The surface that this antibody covered on the zinc uptake regulation protein was largely helical, with a pair of strands and their connecting loop along one edge. It offered an arginine-rich patch to the light chain, a leucine and a tyrosine to the heavy chain, and polar and acidic side chains beyond them. All the structures and binding effects described here came from computational prediction, and none was measured in a laboratory.

Target sequence: MTTAPLGGSNTAPVRGRSTRQRAAVAAALDEVDEFRSAQELHDMLKHRGDSVGLTTVYRTLQSLADAGEVDVLRTSDGESVYRRCSSGDHHHHLVCRVCGKAVEVEGPAVEKWAESIASQHGYVNVAHTVEIFGTCESCAASPAP

Starting antibody Fv: VH: QVQLQESGPGLVKPSETLSLTCTVSGFILRGSLIHWVRQAPGKGLEWLGVINRRGSPDYNTPFTSRLTISVDTSKNQFSLKLSSVTAADTAVYYCARSEYGYFDHWGQGTLVTVSS VL: EIVLTQSPDFQSVTPKEKVTITCRASQSVSRYLHWYQQKPDQSPKLLIKHASTLQSGIPSRFSGSGSGTDFTLTINSLEAEDAATYYCQQTDDDLLTFGQGTKLEIK

Structure prediction before any mutation:
Amino acid sequence: MTTAPLGGSNTAPVRGRSTRQRAAVAAALDEVDEFRSAQELHDMLKHRGDSVGLTTVYRTLQSLADAGEVDVLRTSDGESVYRRCSSGDHHHHLVCRVCGKAVEVEGPAVEKWAESIASQHGYVNVAHTVEIFGTCESCAASPAP
Amino acid sequence: QVQLQESGPGLVKPSETLSLTCTVSGFILRGSLIHWVRQAPGKGLEWLGVINRRGSPDYNTPFTSRLTISVDTSKNQFSLKLSSVTAADTAVYYCARSEYGYFDHWGQGTLVTVSS
Amino acid sequence: EIVLTQSPDFQSVTPKEKVTITCRASQSVSRYLHWYQQKPDQSPKLLIKHASTLQSGIPSRFSGSGSGTDFTLTINSLEAEDAATYYCQQTDDDLLTFGQGTKLEIK
């Protein structure tokens, strides 16, 4: 909003297509506490009556991940799964390779090791990712297909 | 190493249905999208539609009444059917993979000629 | 529908020269603009993704720039094998579109 009105009217900027799409995808992510694939999120948006297409959902999820607004994991079969960030702290995940359920875990020893290695070599702004994949108790109790 | 290959008849009569298959060799990830694109001789690229591995398709607007895209995950095969074809549907047809919007793998293409 | 207009449609160029191709979108596509190279009788090949990110395996003489509506593909020192048709593509909208193409030939 400017401090000098023009002609006695002031209109809000029209929201861009990307902003509406981002909000819709973020809202779908807010409805669940588990990691979800792009396919599952697209299904959720369709059931809500949102008209966001496949390419847009996949692209928007990557955009949200790049902006740090969602956590992203890649499963062993290469599928990306997404969840709304729960805190500002960096977390590692223990993920079921069968059902995709995830638990946030912390690894202070890994963090210290990564910081030590970076410092020893003079690197700054380092990042790492560590995910642990296994079979959760409920999936281990059932025969796999 | 993902490879895509289109197959189908090279000649289709007007008013009939064009039917193509994209066979993916190698491992296709559940998060991958398979697109169909065509190119009329000497012309540019035209996007037809996309499908995910669960069989949910999106179509380009001019094709919504004639185009069906489907998947058989047990065979790693993606199918295109275009009904009521005319000479204007003569083109090289490609399948392509995307994960983040851009198409990082393309099939070699197959020419389909619509002629009496 | 988002229309992508490339310029020029055709250019005859001398090896080792710098070549610039532009792509203008009818509305903003943010950074979701990609460039492909297609040689005769071949499938398109991805060169640049997300406006400026070079695809793995593509020579560094190729670069891309821009955001919003105006995008540029640059070939800094043209080589003979760069003779091809170049296409831009947007994936910001659900209806994906390509530019009409720019054909480069070697003099």
């Amino acid at each position: 909003m400017t401090t000098a009105p023009l002609g006695g009217s002031n209109t809000a900027p029209v929201r861009g297509r990307s902003t509406r799409q981002r909000a819709a995808v973020a809202a779908a992510l807010d409805e669940v506490d588990e990691f979800r694939s792009a396919q599952e999120l697209h299904d959720m948006l369709k059931h809500r009556g949102d008209s966001v297409g496949l390419t847009t959902v996949y692209r928007t999820l990557q955009s949200l991940a790049d902006a740090g607004e969602v956590d992203v994991l890649r499963t062993s079969d290469g599928e990306s799964v997404y969840r709304r960030c729960s805190s500002g702290d960096h977390h590692h995940h223990l993920v079921c390779r069968v059902c995709g359920k995830a638990v946030e875990v912390e690894g202070p020893a890994v963090e210290k090791w990564a910081e030590s290695i970076a410092s020893q070599h003079g690197y700054v702004n380092v990042a790492h990712t560590v995910e642990i994949f296994g079979t959760c108790e409920s999936c281990a109790a059932s025969p796999a297909p | 190493q993902v490879q895509l290959q289109e197959s189908g008849p090279g000649l289709v009569k007007p008013s009939e249905t064009l039917s193509l298959t994209c066979t993916v060799s190698g491992f296709i990830l559940r998060g991958s999208l398979i697109h169909w694109v065509r190119q009329a001789p000497g012309k540019g690229l035209e996007w037809l539609g996309v499908i995910n591995r669960r069989g949910s398709p999106d179509y380009n607007t001019p094709f919504t009444s004639r185009l069906t895209i489907s998947v058989d995950t047990s065979k790693n095969q993606f199918s295109l059917k275009l009904s009521s074809v005319t000479a204007a549907d003569t083109a090289v047809y490609y399948c392509a993979r995307s994960e983040y919007g851009y198409f990082d793998h393309w099939g070699q293409g197959t020419l389909v000629t619509v002629s009496s | 529908e988002i229309v992508l207009t490339q310029s020029p449609d055709f250019q005859s160029v001398t090896p080792k020269e710098k070549v610039t191709i532009t792509c203008r979108a009818s509305q903003s596509v943010s950074r979701y603009l990609h460039w492909y190279q297609q040689k005769p009788d071949q499938s398109p090949k991805l060169l640049i993704k997300h406006a400026s990110t070079l695809q793995s395996g593509i020579p560094s003489r190729f670069s891309g720039s821009g955001s919003g509506t105006d995008f540029t593909l640059t070939i800094n020192s043209l080589e003979a094998e760069d003779a091809a048709t170049y296409y831009c593509q947007q994936t910001d909208d659900d209806l994906l579109t390509f530019g009409q193409g720019t054909k480069l030939e070697i003099k």

Numbering runs sequentially along each chain and follows no antibody scheme. Antibody residues are marked heavy or light, and all others belong to the target.

In the starting model, heavy Leu33, Val50 and Asn52 gathered around target Leu54, while heavy Arg54 paired with target Asp43. The light chain's CDR-L3 loop brought Asp92 and Asp93 up to the target's arginines. Each design was built on the current lead, initially this starting antibody, and judged against it.

The first design carried light L96N, and its predicted affinity went down. Light Leu96 in CDR-L3 had rested against target Thr55, whose methyl group offers a small nonpolar surface. Asparagine is similar in size to leucine but needs hydrogen-bond partners when buried, so it may have suited that spot poorly. The variant could not be placed reliably on the target, and the leucine stayed.

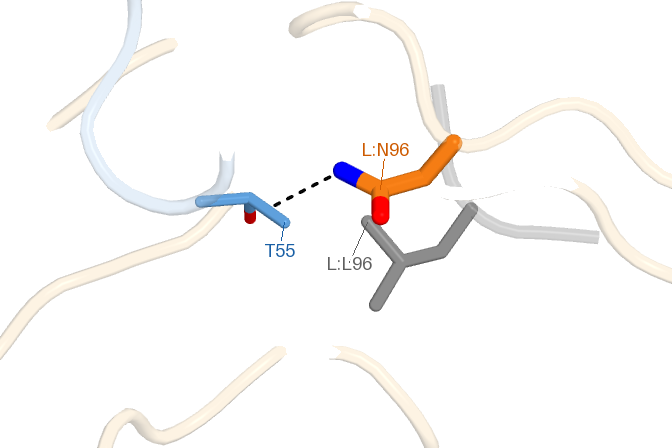
Light L96N is shown beside target Thr55, with the old side chain in gray, the new one in orange and the target in blue. In every panel, a dashed line is a polar contact in that particular model; the text counts only contacts that most of the models share.

Calculations indicated that the next design, heavy L29I/light D93I, disfavored complex formation. Heavy Leu29 in CDR-H1 had made no consistent target contact, whereas light Asp93 had lain against target Arg17 and formed a salt bridge with it. Isoleucine cannot supply that charge, and the heavy mutation might also have disturbed its own loop. With two mutations and no dependable model of the complex, the cause remained open, and neither was kept.

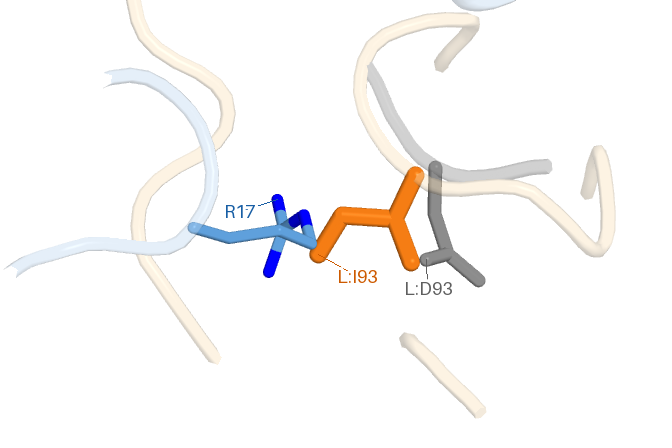
Light D93I is shown near target Arg17, with the variant laid onto the earlier design's pose.

Next to the current lead, the heavy G31N variant was predicted to bind far better. Heavy Gly31 in CDR-H1 had only grazed target Gln39, Tyr58 and Glu79. The asparagine hydrogen-bonded to the backbone of target Gly78 and Ser80 and settled against Glu79, although heavy Asn52 lost its contact with target Gln39. An amide can both donate and accept hydrogen bonds, which probably made it a good partner for the exposed backbone of this strand. The design became the current lead.

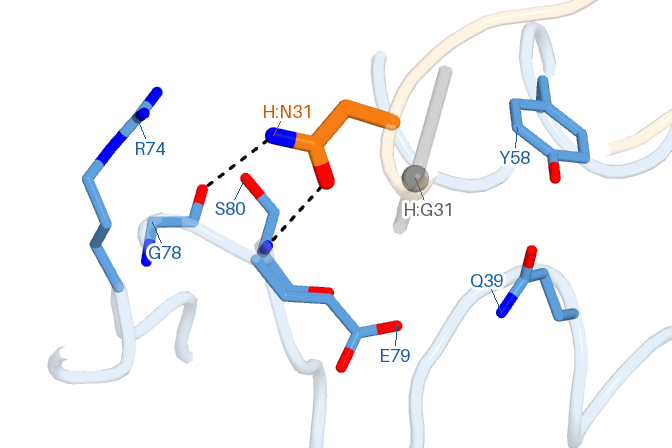
Heavy G31N is shown among target Gln39, Tyr58, Arg74, Gly78, Glu79 and Ser80.

Once heavy S56N/Y100D was added, binding was expected to increase. In CDR-H2, heavy Ser56 had merely brushed the target, but the longer asparagine reached target His42 and hydrogen-bonded to Asp43. In CDR-H3, heavy Asp100 lay against target Gln62 as the tyrosine had. Elsewhere, light Asp94 gained a hydrogen bond to target Gln21, and the light chain gave up some contact with target Arg17. The new bond from heavy Asn56 was a plausible source of the gain, but neither mutation was tried alone. Both were carried forward.

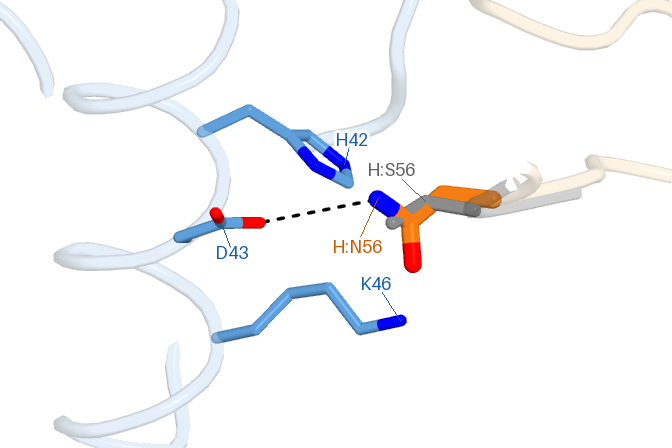
Heavy S56N is shown with target His42, Asp43 and Lys46.

The heavy S32L variant was predicted to bind less tightly than the current lead. Like the serine, leucine at this CDR-H1 position scarcely reached target Tyr58. Meanwhile, heavy Ile28 and Asn31 both lost their contacts with target Gly78, and light Asp94 lost its bond to target Gln21, though light Asp92 regained a salt bridge to target Arg17. Replacing the small serine may have unsettled the loop, so that its neighbors paid the cost. The mutation was dropped.

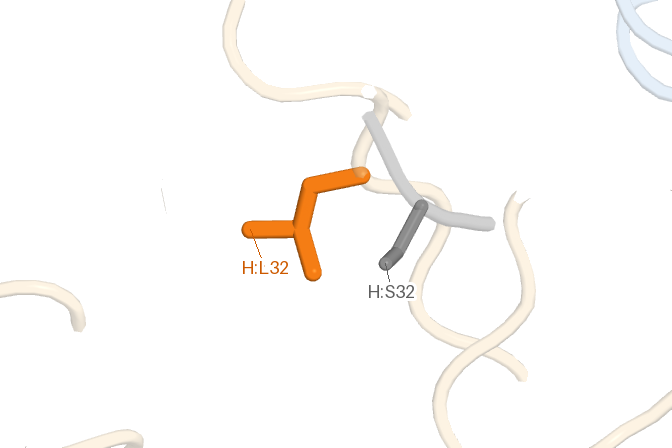
Heavy S32L is shown with no target residue close enough to be drawn.

With heavy R54Q/light D92W in place, modelled binding was about the same as for the current lead. Heavy Gln54 in CDR-H2 touched target Glu40 and Asp43 without the arginine's salt bridge. Light Trp92 lost the aspartate's hydrogen bond to target Ser18, kept the backbone bond to Arg59, and leaned on Val14 and Arg59. The antibody also shifted, gaining heavy-chain contacts with target Gln39 while losing others with Gly78, His42 and Gln62. Gains and losses may have cancelled, and the lead was unchanged.

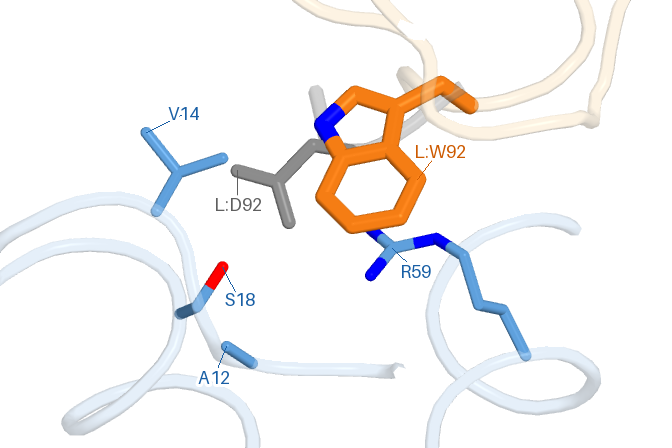
Light D92W is shown with target Ala12, Val14, Ser18 and Arg59.

For heavy N31L/light Y32H, predicted affinity fell sharply. Leucine could not make the side-chain hydrogen bonds that heavy Asn31 had formed with target Gly78 and Ser80. In CDR-L1, histidine replaced a tyrosine that had lain against target Arg59 and hydrogen-bonded to Ser63. Either loss could have mattered, and no trustworthy arrangement of the complex emerged to distinguish them. Both mutations were discarded.

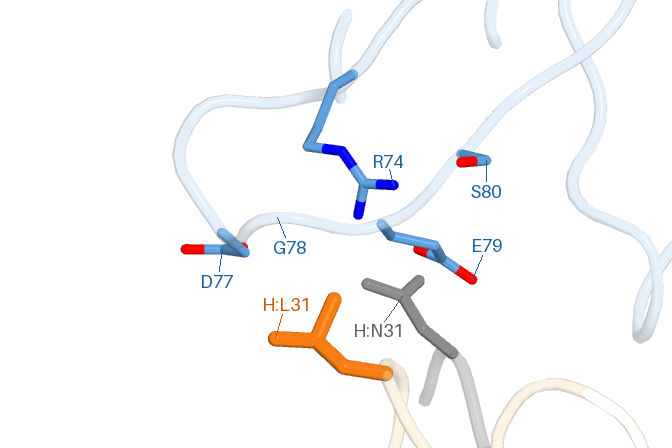
Heavy N31L is shown with target Arg74, Asp77, Gly78, Glu79 and Ser80.

Calculations indicated that light D92Y/D93Q strongly disfavored complex formation. Light Asp92 had hydrogen-bonded to target Ser18 and, through its backbone, to Arg59, while light Asp93 had paired with target Arg17. Removing neighboring negative charges from a loop facing arginines could have weakened the attraction, although the variant's position was too uncertain to show this. The pair was not kept.

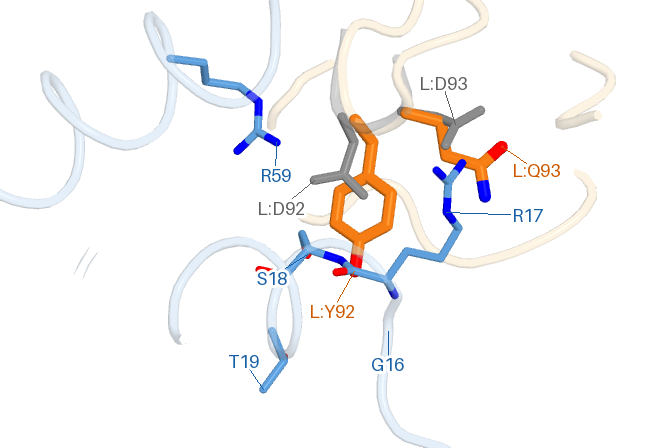
Light D92Y/D93Q is laid onto the earlier design's pose, near target Gly16, Arg17, Ser18, Thr19 and Arg59.

Compared with the current lead, light D92Y alone was predicted to bind far worse, again without a reliable placement. This mutation was therefore enough to cause a large loss even with light Asp93 intact. Bulk alone was an unlikely explanation, since tryptophan had been tolerated here alongside heavy R54Q. Perhaps tyrosine gave up the aspartate's polar interactions without finding the compensating packing seen in that shifted complex. The aspartate stayed.

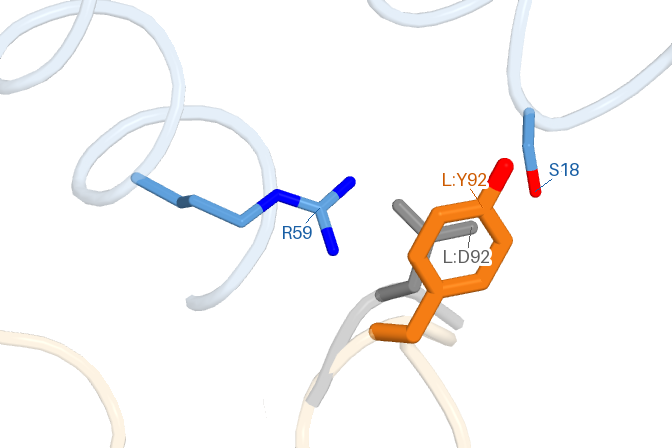
Light D92Y is shown with target Ser18 and Arg59.

With the introduction of heavy P57A, binding was expected to increase over the current lead. Proline and alanine at this CDR-H2 position both made only glancing contact with target Leu54, so the contacts did not explain the gain. Proline restricts the backbone, and removing it may have let the adjacent heavy Asn56 and Asp58 sit more comfortably. This design became the current lead, adding heavy P57A to heavy G31N/S56N/Y100D.

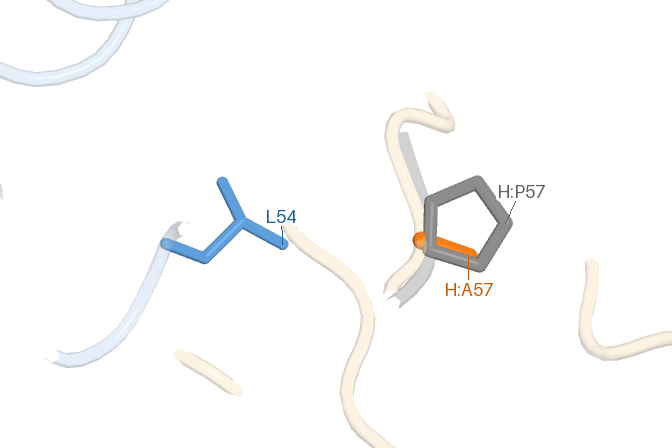
Heavy P57A is shown beside target Leu54.

The heavy I28L/light T91D variant was predicted to bind less tightly than this lead. Heavy Leu28 in CDR-H1 kept the contact with target Gly78 and added Glu79. Light Asp91 in CDR-L3 kept the backbone bond to target Arg59, formed a salt bridge with it and touched Thr55. Heavy Asn56 also reached target Leu54, while light Asp93 lost its salt bridge to target Arg17. These mostly favorable-looking changes did not account for the result, though crowding another acid into an acidic loop may have carried a cost. Neither mutation was retained.

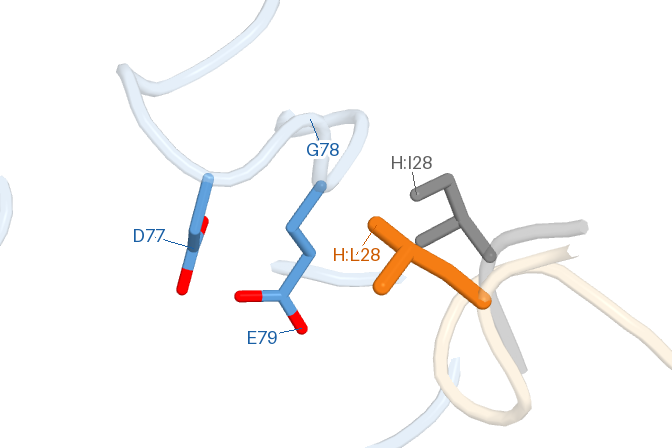
Heavy I28L is shown with target Asp77, Gly78 and Glu79.

With heavy S32D/light D92H in place, computed binding was much weaker. Heavy Asp32 made no stable target contact. Light His92 kept only the backbone bond to target Arg59, losing the salt bridge to Arg17 and the hydrogen bond to Ser18. Heavy Ile28 and Asn31 lost contacts around target Gly78 and Glu79, while heavy Arg30 and Asn52 gained contacts with target Gln39. The retreat from target Gly78 echoed heavy S32L, but both mutations could have contributed, and both were set aside.

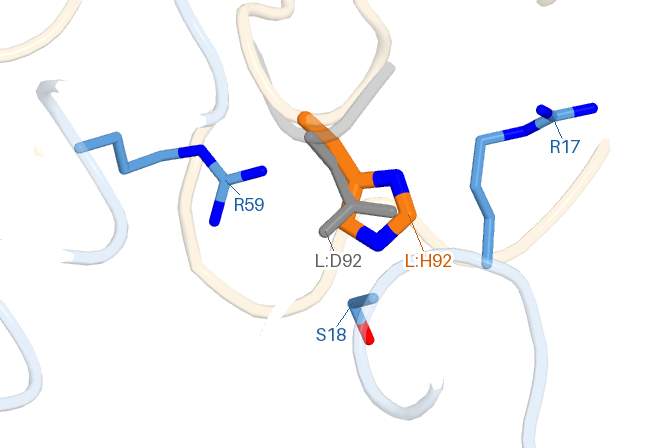
Light D92H is shown with target Arg17, Ser18 and Arg59.

Heavy N31H sent predicted affinity steeply down. Where heavy Asn31 had bonded to the backbone of target Gly78 and Ser80, histidine only skimmed the strand, and heavy Ile28 also lost touch with target Gly78. Histidine can form hydrogen bonds too, so this single mutation suggested that the site depended on the reach and geometry of the asparagine amide. The lead kept its asparagine.

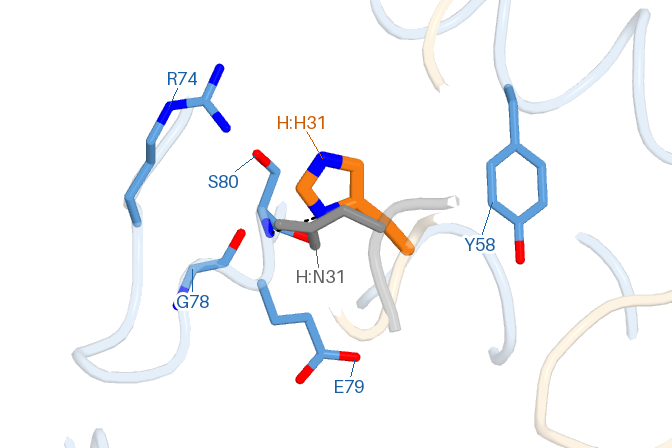
Heavy N31H is shown with target Tyr58, Arg74, Gly78, Glu79 and Ser80.

Calculations indicated that heavy R54A/light Y32D was roughly neutral toward complex formation. Heavy Ala54 still touched target Gln39 but could not pair with Asp43. Light Asp32 exchanged the tyrosine's packing against target Arg59 for a salt bridge, and light Asp92 gained a salt bridge to target Arg22 while losing its backbone bond to Arg59. New charge pairs on one chain may have offset the loss on the other, or both mutations may have mattered little. The lead stayed as it was.

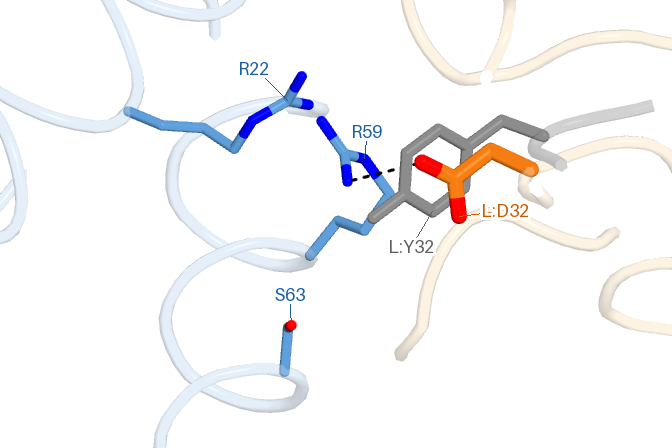
Light Y32D is shown with target Arg22, Arg59 and Ser63.

Next to the current lead, heavy N52F was predicted to bind far worse. Heavy Asn52 in CDR-H2 had sat against target Leu54. A phenylalanine might seem a natural partner for leucine, but heavy Leu33 and Val50 already shared that surface, and the ring may have had no room. The modelling gave no credible complex in which to check this, and the mutation was rejected.

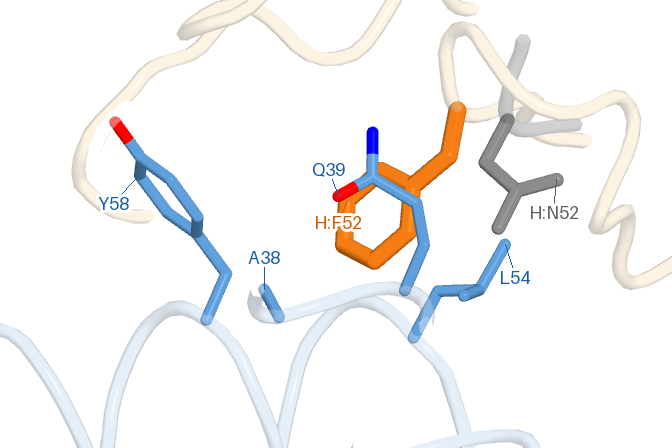
Heavy N52F is shown with target Ala38, Gln39, Leu54 and Tyr58.

Once light L96R was introduced, binding was expected to decrease greatly. The leucine that had rested on target Thr55 gave way to a long, positively charged side chain, and the antibody found no well-defined position. Together with light L96N, this suggested that the site preferred a nonpolar side chain, and repulsion from the target's arginines may have added to the penalty. The leucine was retained.

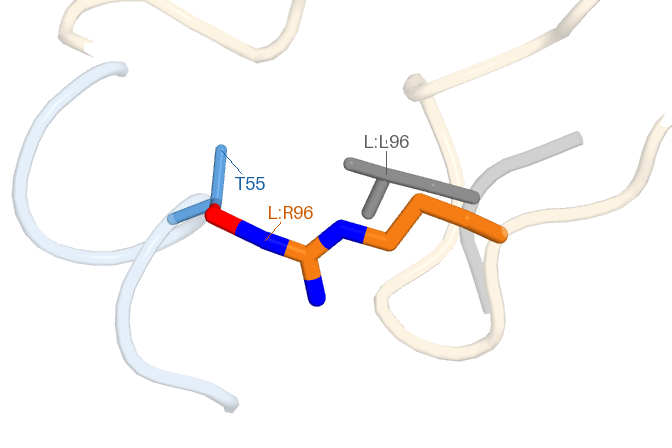
Light L96R is shown beside target Thr55.

The light D93E variant was predicted to bind about as well as the current lead. Light Glu93 lost the aspartate's packing and salt bridge with target Arg17 and only brushed Arg59, while light Asp94 gained a hydrogen bond to the backbone of target Thr55. That particular salt bridge thus seemed dispensable, at least when the loop kept its negative charge. The mutation was not carried forward.

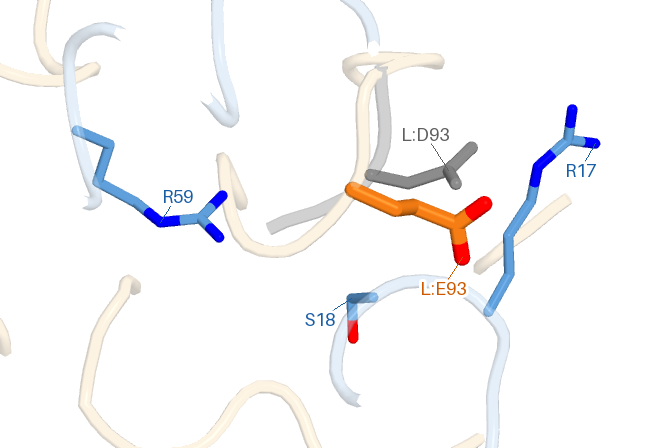
Light D93E is shown with target Arg17, Ser18 and Arg59.

The best design overall carried heavy G31N/S56N/P57A/Y100D and an unchanged light chain. It was predicted to bind far better than the starting antibody, and its interface was modelled with moderate confidence.

Final antibody Fv: VH: QVQLQESGPGLVKPSETLSLTCTVSGFILRNSLIHWVRQAPGKGLEWLGVINRRGNADYNTPFTSRLTISVDTSKNQFSLKLSSVTAADTAVYYCARSEDGYFDHWGQGTLVTVSS VL: EIVLTQSPDFQSVTPKEKVTITCRASQSVSRYLHWYQQKPDQSPKLLIKHASTLQSGIPSRFSGSGSGTDFTLTINSLEAEDAATYYCQQTDDDLLTFGQGTKLEIK

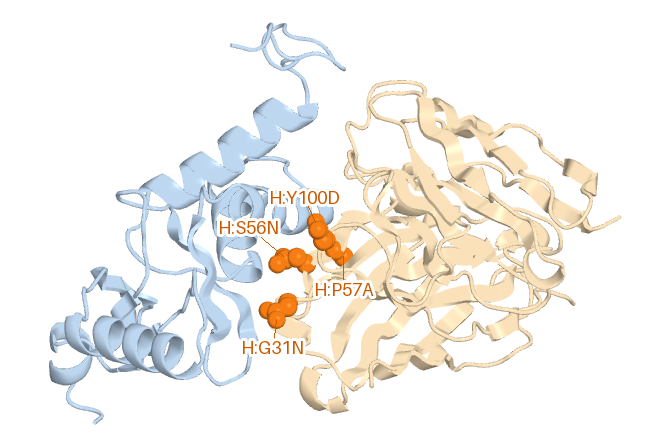
The whole final complex is shown with the target in pale blue, the antibody in pale orange and the side chains that differ from the start as orange spheres.

On the heavy chain, the predictions most clearly favored asparagine at position 31, bonded to the backbone of target Gly78 and Ser80. They also favored a small serine at heavy 32, alanine over proline at heavy 57, and a compact residue at heavy 52, where it joined heavy Leu33, Val50 and Asp58 around target Leu54. Heavy Asn56, which in the final model met target His42, Asp43 and Lys46, was favored together with heavy Asp100. That aspartate sat near the like-charged target Asp66, so its own value remained uncertain.

On the light chain, the predictions favored an acidic CDR-L3 facing target Arg17 and Arg59, with aspartate the safest choice at light 92, either acid at light 93, and nonpolar leucine at light 96 against target Thr55. Heavy 54 and light 32 showed some latitude, though only in paired mutations. The changes to avoid, by these predictions, were replacing heavy Asn31 or Ser32, putting an aromatic ring at heavy 52, removing light Asp92 without compensating contacts, and placing a polar or charged side chain at light 96.